# Mutating a nanobody against β-hydroxyacyl-ACP dehydratase

The starting design was a nanobody (VHH) set against a β-hydroxyacyl-ACP dehydratase from Hyphomicrobiales. No experimental data stand behind what follows; all structures and binding outcomes are predictions.

Target sequence: MNRTELLKLLPYGDAFLWIDRCFDIEPGRSIRAEMHYQSGHPILDAHFARGSKFVPGCLIVEQVCQAALALALSQTASKVTYLLGRVEARFEKMVPLSSTILCEVTIKPSATGVIVISGVSSVTGLGQIAKVKAVASPITGIAW

Starting nanobody: EVQLVESGGGLVQAGGSLRLSCVASGINLADNIMAWYRQPPGNERDWVATIIDESTMYADSVKGRFTVSRDNAKNTLYLQMNSLEPEDTATYYCWDKDTSIWGQGTLVTVSS

This is the structural model for those sequences.
Amino acid sequence: MNRTELLKLLPYGDAFLWIDRCFDIEPGRSIRAEMHYQSGHPILDAHFARGSKFVPGCLIVEQVCQAALALALSQTASKVTYLLGRVEARFEKMVPLSSTILCEVTIKPSATGVIVISGVSSVTGLGQIAKVKAVASPITGIAW
Amino acid sequence: EVQLVESGGGLVQAGGSLRLSCVASGINLADNIMAWYRQPPGNERDWVATIIDESTMYADSVKGRFTVSRDNAKNTLYLQMNSLEPEDTATYYCWDKDTSIWGQGTLVTVSS
Repeated sequence: MNRTELLKLLPYGDAFLWIDRCFDIEPGRSIRAEMHYQSGHPILDAHFARGSKFVPGCLIVEQVCQAALALALSQTASKVTYLLGRVEARFEKMVPLSSTILCEVTIKPSATGVIVISGVSSVTGLGQIAKVKAVASPITGIAW
Repeated sequence: EVQLVESGGGLVQAGGSLRLSCVASGINLADNIMAWYRQPPGNERDWVATIIDESTMYADSVKGRFTVSRDNAKNTLYLQMNSLEPEDTATYYCWDKDTSIWGQGTLVTVSS
């Protein structure tokens, strides 16, 4: 699933889509997603305070959550989105800009429609760089 | 007015094949997210397949047996169903995600 397809599926505009492609999609269970965090990007270049050029930790979390949303929405019969309720993240390595981050994301639905998100993020040559756990609740009535 | 009309259902023996059609009017299928759902007798609607541009996704129960496709010139969505099993017996619906419009459904009965 490429960026054009993701923009149709997800409620995000192009400037806030933190996924270049998704692959190895197992509906209702797991997905893989990649993003290249190019140096020169206005948001990424603005993140640093003292000249550091690293991928913001919050965007590593966002990439995992956007992949989970793509997985959840691919089989949902209603026009819903999800709001994050709880996020836990462990950042194990700093990721320099112009890196490609792969995340491997699983979801576990519950009887209430809440989904439990687990993600492991990695970079070729660095190995695992983060773990993310999140809980998200479905909402309706948002125009997108 | 947006309408989706399914056809191609019927009675088929196990191991057989059917091709379902969904003709759309009032929308352009090429740009929309389209899906197939099925409702087995006495059960709720289950997701079967989704198509977004060139990407396709399938439920585990139909993966490798069913293929979703579209013909943009005919504004028609297809579901090719191969190696049919009695568990595939259901009313099949096409669905347009962008408008949330359903078709009326077409019945598929797979006999053993």

Numbering runs sequentially along each chain, without an antibody scheme. The nanobody's CDR2, helped by I33 of CDR1, lay against the target helix bearing E5, K8 and L9. Framework residues Y37, W47 and W102, together with CDR3, met the target stretch from Q75 to K79, where a helix gives way to a loop.

Every mutation was in the binder, and each trial was built on and compared with the reference, the best design up to that point.

## Trial 1: S55→N and Y58→R

In CDR2, S55 hydrogen-bonded to target E5 through both backbone and side chain, while Y58 only grazed target P27. For this variant, the predicted strength of binding shrank sharply. No reliable pose emerged, and neither mutation could be blamed individually.

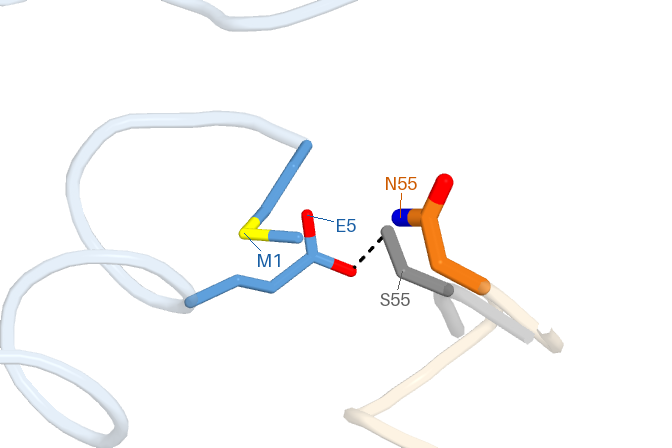
S55→N near target M1 and E5, with the old side chain gray, the new one orange and target residues blue. Here and below, any dashes link polar atoms that lie close in one sampled model; a bond that most other predictions lack is treated as absent in the text.

## Trial 2: S55→G

This time S55, with its hydrogen bonds to target E5, was changed alone. The binder showed a large loss in predicted affinity and could not be placed with confidence. Glycine has no hydroxyl to offer a carboxylate and makes the backbone more flexible; either could have mattered.

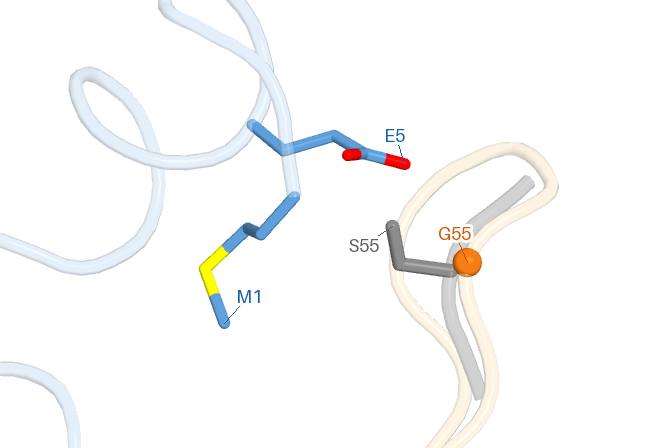
S55→G near target M1 and E5.

## Trial 3: I52→R

I52 of CDR2 nestled among target M1, E5, K8 and L9. The verdict on arginine was a large predicted loss, with no trustworthy pose. A long, charged side chain probably fitted poorly in a spot lined by methionine, leucine and the aliphatic stems of charged residues.

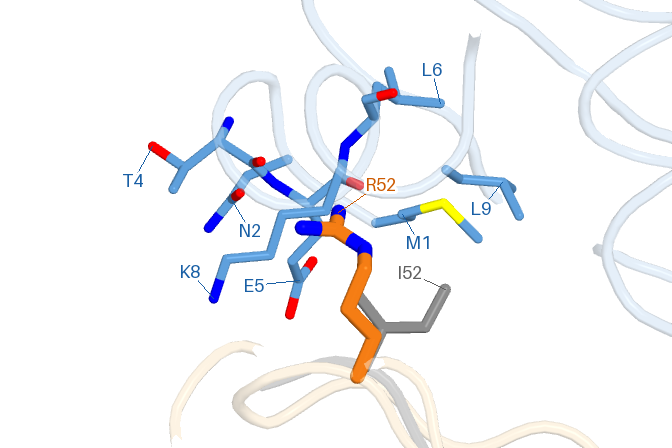
I52→R, laid onto the earlier design's pose, with target residues including M1, E5, K8 and L9.

## Trial 4: Y58→P

Y58 made only glancing contact with target P27. With proline there, predicted binding weakened and the pose became uncertain. So marginal a contact hardly explained this; proline, which lacks a backbone NH, may have distorted the strand leaving CDR2.

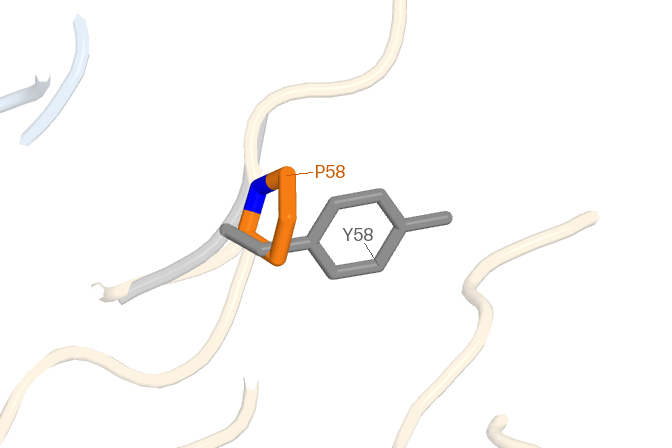
Y58→P, with no target residue close enough to draw.

## Trial 5: K97→R

K97 in CDR3 brushed target L9, L73, T76, S78 and K79. After K97→R, the binder gained predicted affinity and became the reference.

R97 hydrogen-bonded to the backbone of target K8 and L9 and leaned on L9 and K79. Its guanidinium group offers several hydrogen-bond donors to backbone carbonyls, which apparently outweighed the like charge of K79. Elsewhere, binder Y37 traded its bond to the target backbone at Q75 for one at T76, and binder I52 lost contact with target M1.

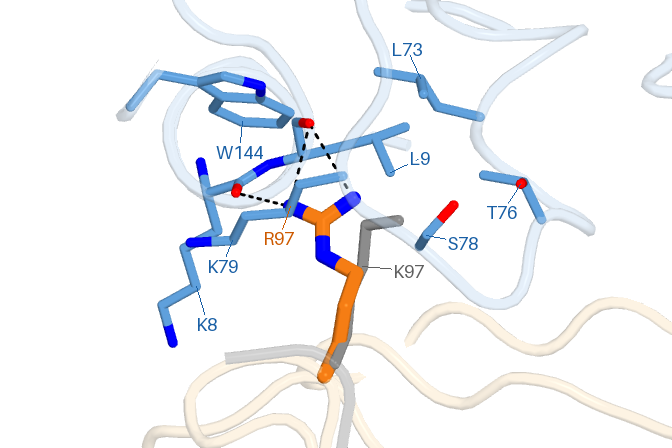
K97→R among target residues including K8, L9, K79 and W144.

## Trial 6: D53→W

D53 in CDR2 rested against target E5 and K8, forming a salt bridge with K8 but sitting close to the like charge of E5. Tryptophan brought a large predicted loss and left no dependable pose. Its rigid indole may have been too bulky for this helix surface.

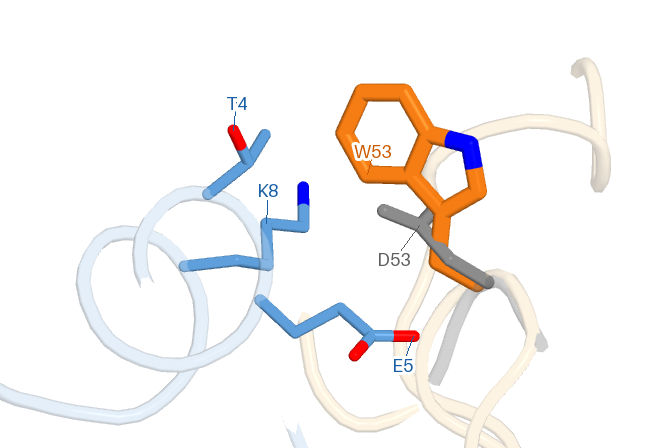
D53→W beside target T4, E5 and K8.

## Trial 7: R97→H

R97 bonded to the backbone of target K8 and L9 and lay against L9 and K79. For the histidine variant, predicted binding fell steeply, and its placement was unclear. The shorter side chain probably could not reach that backbone.

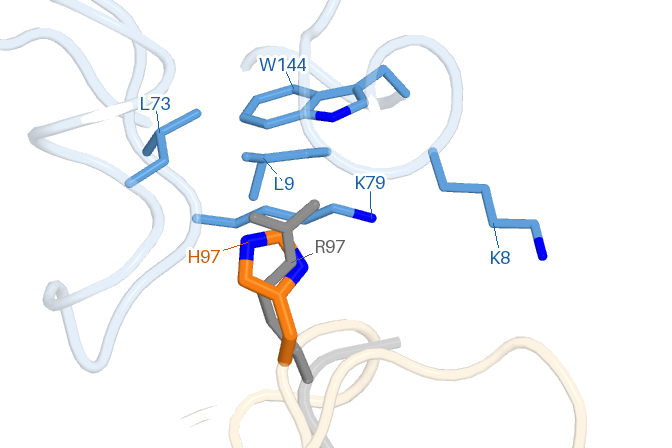
R97→H with target K8, L9, L73, K79 and W144.

## Trial 8: A30→L

A30 in CDR1 just skimmed target K8. After A30→L, predicted affinity was level with the reference, which was retained. Leucine came no more firmly into contact, so its extra bulk seemingly went unused. Binder I52 also lost its contact with target K8.

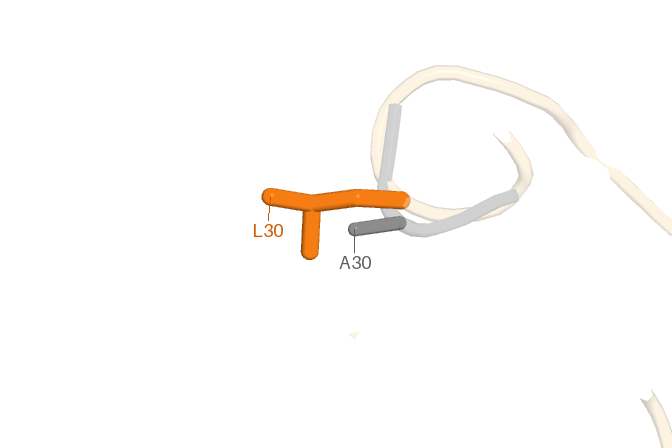
A30→L, with no target residue close enough to draw.

## Trial 9: T50→V and E54→L

In CDR2, T50 hydrogen-bonded to the backbone of target S74, and E54 used its own backbone to bond to target E5. The verdict on the pair was a predicted loss.

L54 kept the backbone bond, but V50, with a methyl in place of the hydroxyl, made only faint contact with S74. Binder I52 also shifted from target K8 toward M1. The missing hydroxyl was the likelier cause, though neither mutation was tested alone.

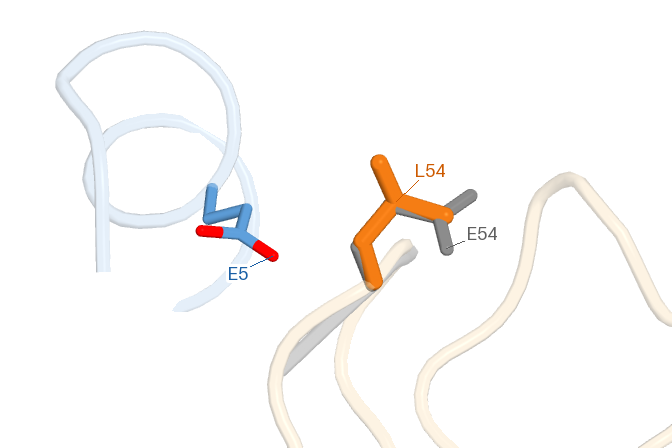
E54→L beside target E5.

## Trial 10: M57→L

In the reference, M57 of CDR2 lay against target M1 and S74. With leucine, the predicted strength of binding grew, and the mutation was carried forward.

L57 contacted target I25 and S74. Binder Y37 regained its bond to the backbone of target Q75, and binder I52 exchanged target K8 for M1. A branched, less flexible side chain may have settled better against the nonpolar I25.

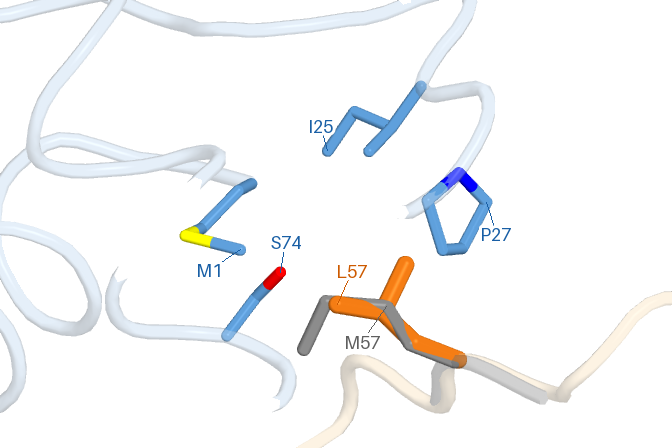
M57→L among target M1, I25, P27 and S74.

## Trial 11: D53→L

D53 still formed a salt bridge with target K8 while lying close to the negative target E5. After D53→L, the binder showed a gain in predicted affinity and became the reference.

L53 spread across target T4, E5 and K8, and binder D31 gained a backbone hydrogen bond to K8. Relief from repulsion and added nonpolar contact apparently repaid the lost salt bridge. Given the tryptophan result, size and shape seemed to matter as well as hydrophobicity.

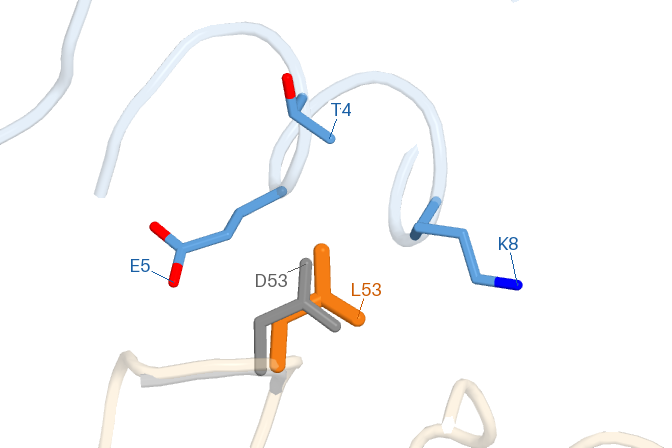
D53→L against target T4, E5 and K8.

## Trial 12: R97→H

R97 retained its bonds to the backbone of target K8 and L9, and now touched target W144 as well as L9 and K79. The verdict on histidine was again a large predicted loss, without a credible pose. The changes in CDR2 evidently had not made arginine dispensable.

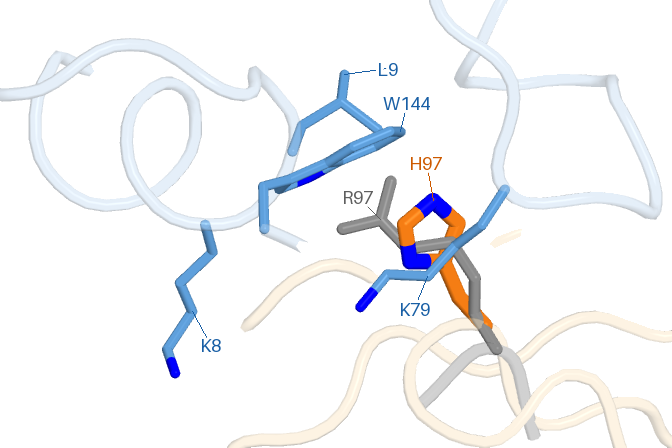
R97→H with target K8, L9, K79 and W144.

## Trial 13: S55→T and T56→I

S55 hydrogen-bonded to target E5, whereas its CDR2 neighbor T56 had no lasting target contact. For the double variant, predicted binding strengthened, and both mutations joined the reference.

T55 preserved the bonds to E5, and I56 remained clear of the target. Unlike asparagine or glycine, threonine retains serine's hydroxyl, which may explain why it was tolerated. The contacts did not account for the gain, however, and neither mutation could be credited alone.

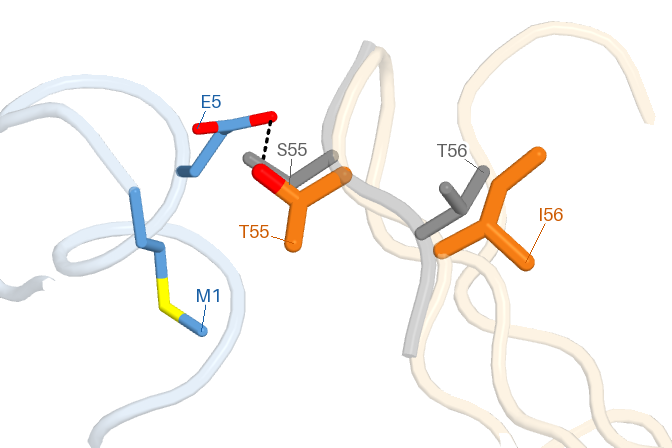
S55→T and T56→I near target M1 and E5.

## Trial 14: I52→L and Y58→F

I52 sat against target M1, E5 and L9, and Y58 lightly touched target P27. After both mutations, the binder lost predicted affinity. The new residues kept the same partners, and binder L53 even added a backbone bond to target E5. The contacts therefore explained neither the loss nor which mutation caused it.

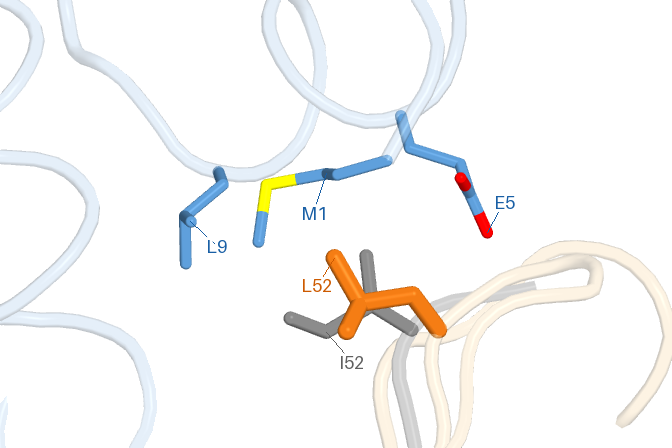
I52→L among target M1, E5 and L9.

## Trial 15: A30→S

By now A30 had no persistent contact with the target. The predicted verdict on serine was neutral, and the reference stood. S30 made no steady contact either, consistent with a peripheral position that had also tolerated leucine.

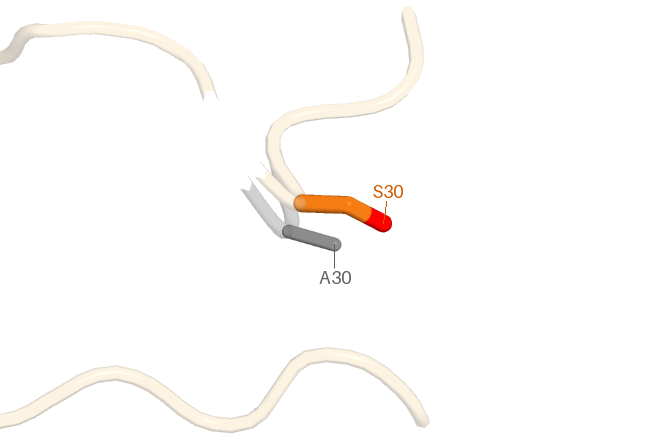
A30→S, with no target residue close enough to draw.

## Trial 16: R97→F

R97 bonded to the backbone of target K8 and L9 while resting on L9, K79 and W144. For the phenylalanine variant, predicted binding weakened, though less severely than with histidine.

F97 fitted against target L9, L73, K79 and W144 but could not make arginine's hydrogen bonds. Binder D98 gained a salt bridge with target K79, and binder Y37 a bond to the backbone of target T76. These and the nonpolar contact probably compensated only in part.

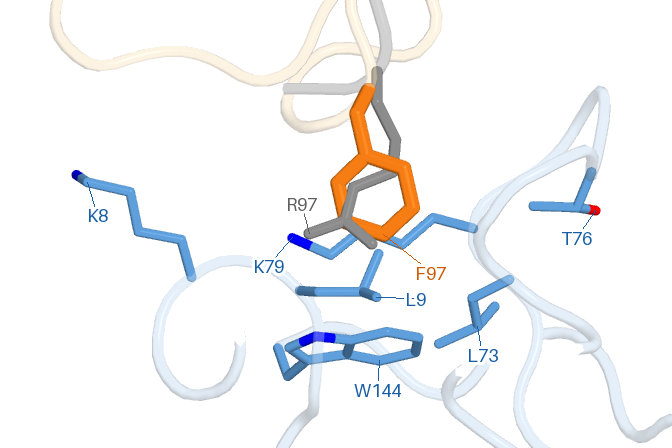
R97→F among target residues including L9, L73, K79 and W144.

## Trial 17: L29→I

L29 in CDR1 had no consistent target contact. After L29→I, predicted affinity matched the reference, and the mutation was not kept. Isoleucine also stayed off the target, so this conservative swap presumably left the interface undisturbed.

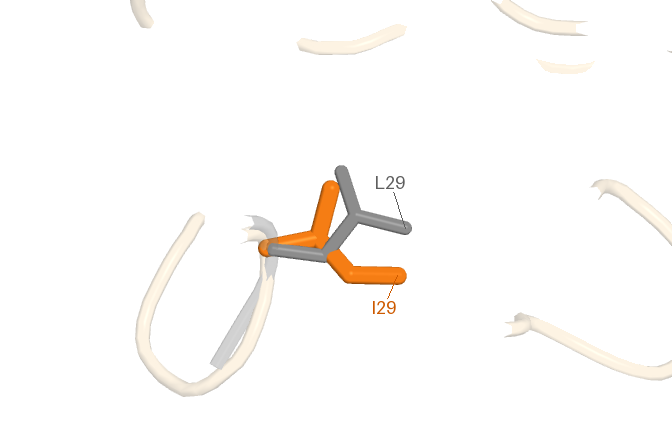
L29→I, with no target residue close enough to draw.

## Trial 18: L57→I

L57 rested against target I25. The verdict on isoleucine was no appreciable change in predicted binding, so leucine stayed. I57 made the same contact, suggesting that either branched side chain suited this spot.

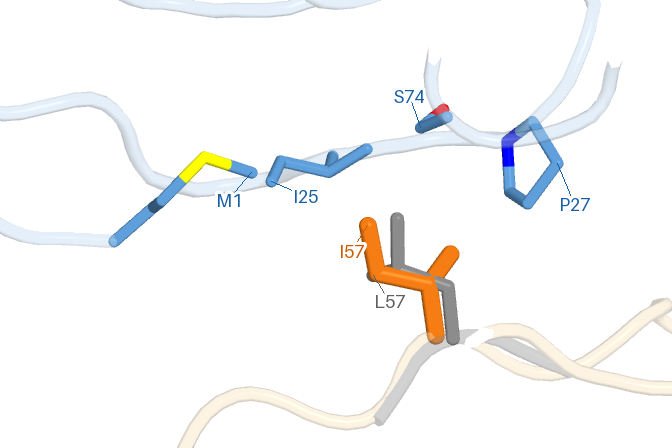
L57→I among target M1, I25, P27 and S74.

## The final design

The best design came from trial 13 and carried D53→L, S55→T, T56→I, M57→L and K97→R. It was predicted to bind far better than the start, with a confidently modelled interface that also included a salt bridge from binder D60 to target R29.

Final nanobody: EVQLVESGGGLVQAGGSLRLSCVASGINLADNIMAWYRQPPGNERDWVATIILETILYADSVKGRFTVSRDNAKNTLYLQMNSLEPEDTATYYCWDRDTSIWGQGTLVTVSS

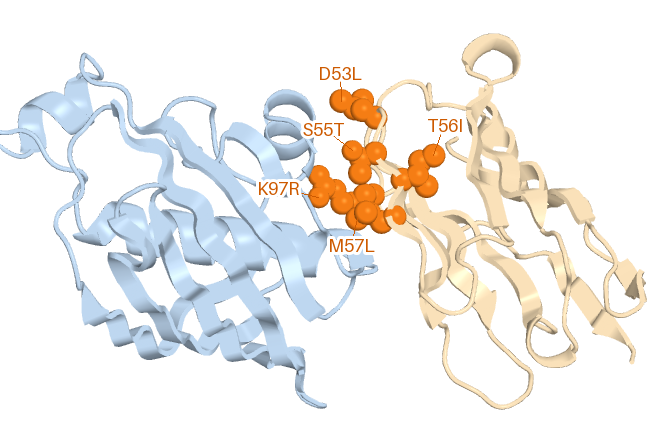
The final complex, with the target pale blue, the binder pale orange and the side chains that differ from the start as orange spheres.

## What this target wants from a binder

The predictions favored a binder that gripped the target's E5–L9 helix with both CDR2 and CDR3. At binder position 97 they preferred arginine, which bonded to the backbone of target K8 and L9, over lysine, phenylalanine and especially histidine. In CDR2 they favored a small hydroxyl side chain at 55 for target E5, and medium-sized aliphatic ones nearby: isoleucine at 52, leucine at 53, and leucine or isoleucine at 57 against target I25.

Binder T50 appeared worth keeping for its bond to target S74, although that evidence came from a double mutation. Binder I33, Y37, W47, W95 and W102 also supported the modelled interface but were never varied, while positions 29 and 30 were indifferent to the substitutions tried.

The predictions argued against arginine at binder position 52, tryptophan at 53, glycine at 55 and proline at 58. More broadly, they favored compact nonpolar contact with the helix, combined with hydrogen bonds to E5 and the target's exposed backbone.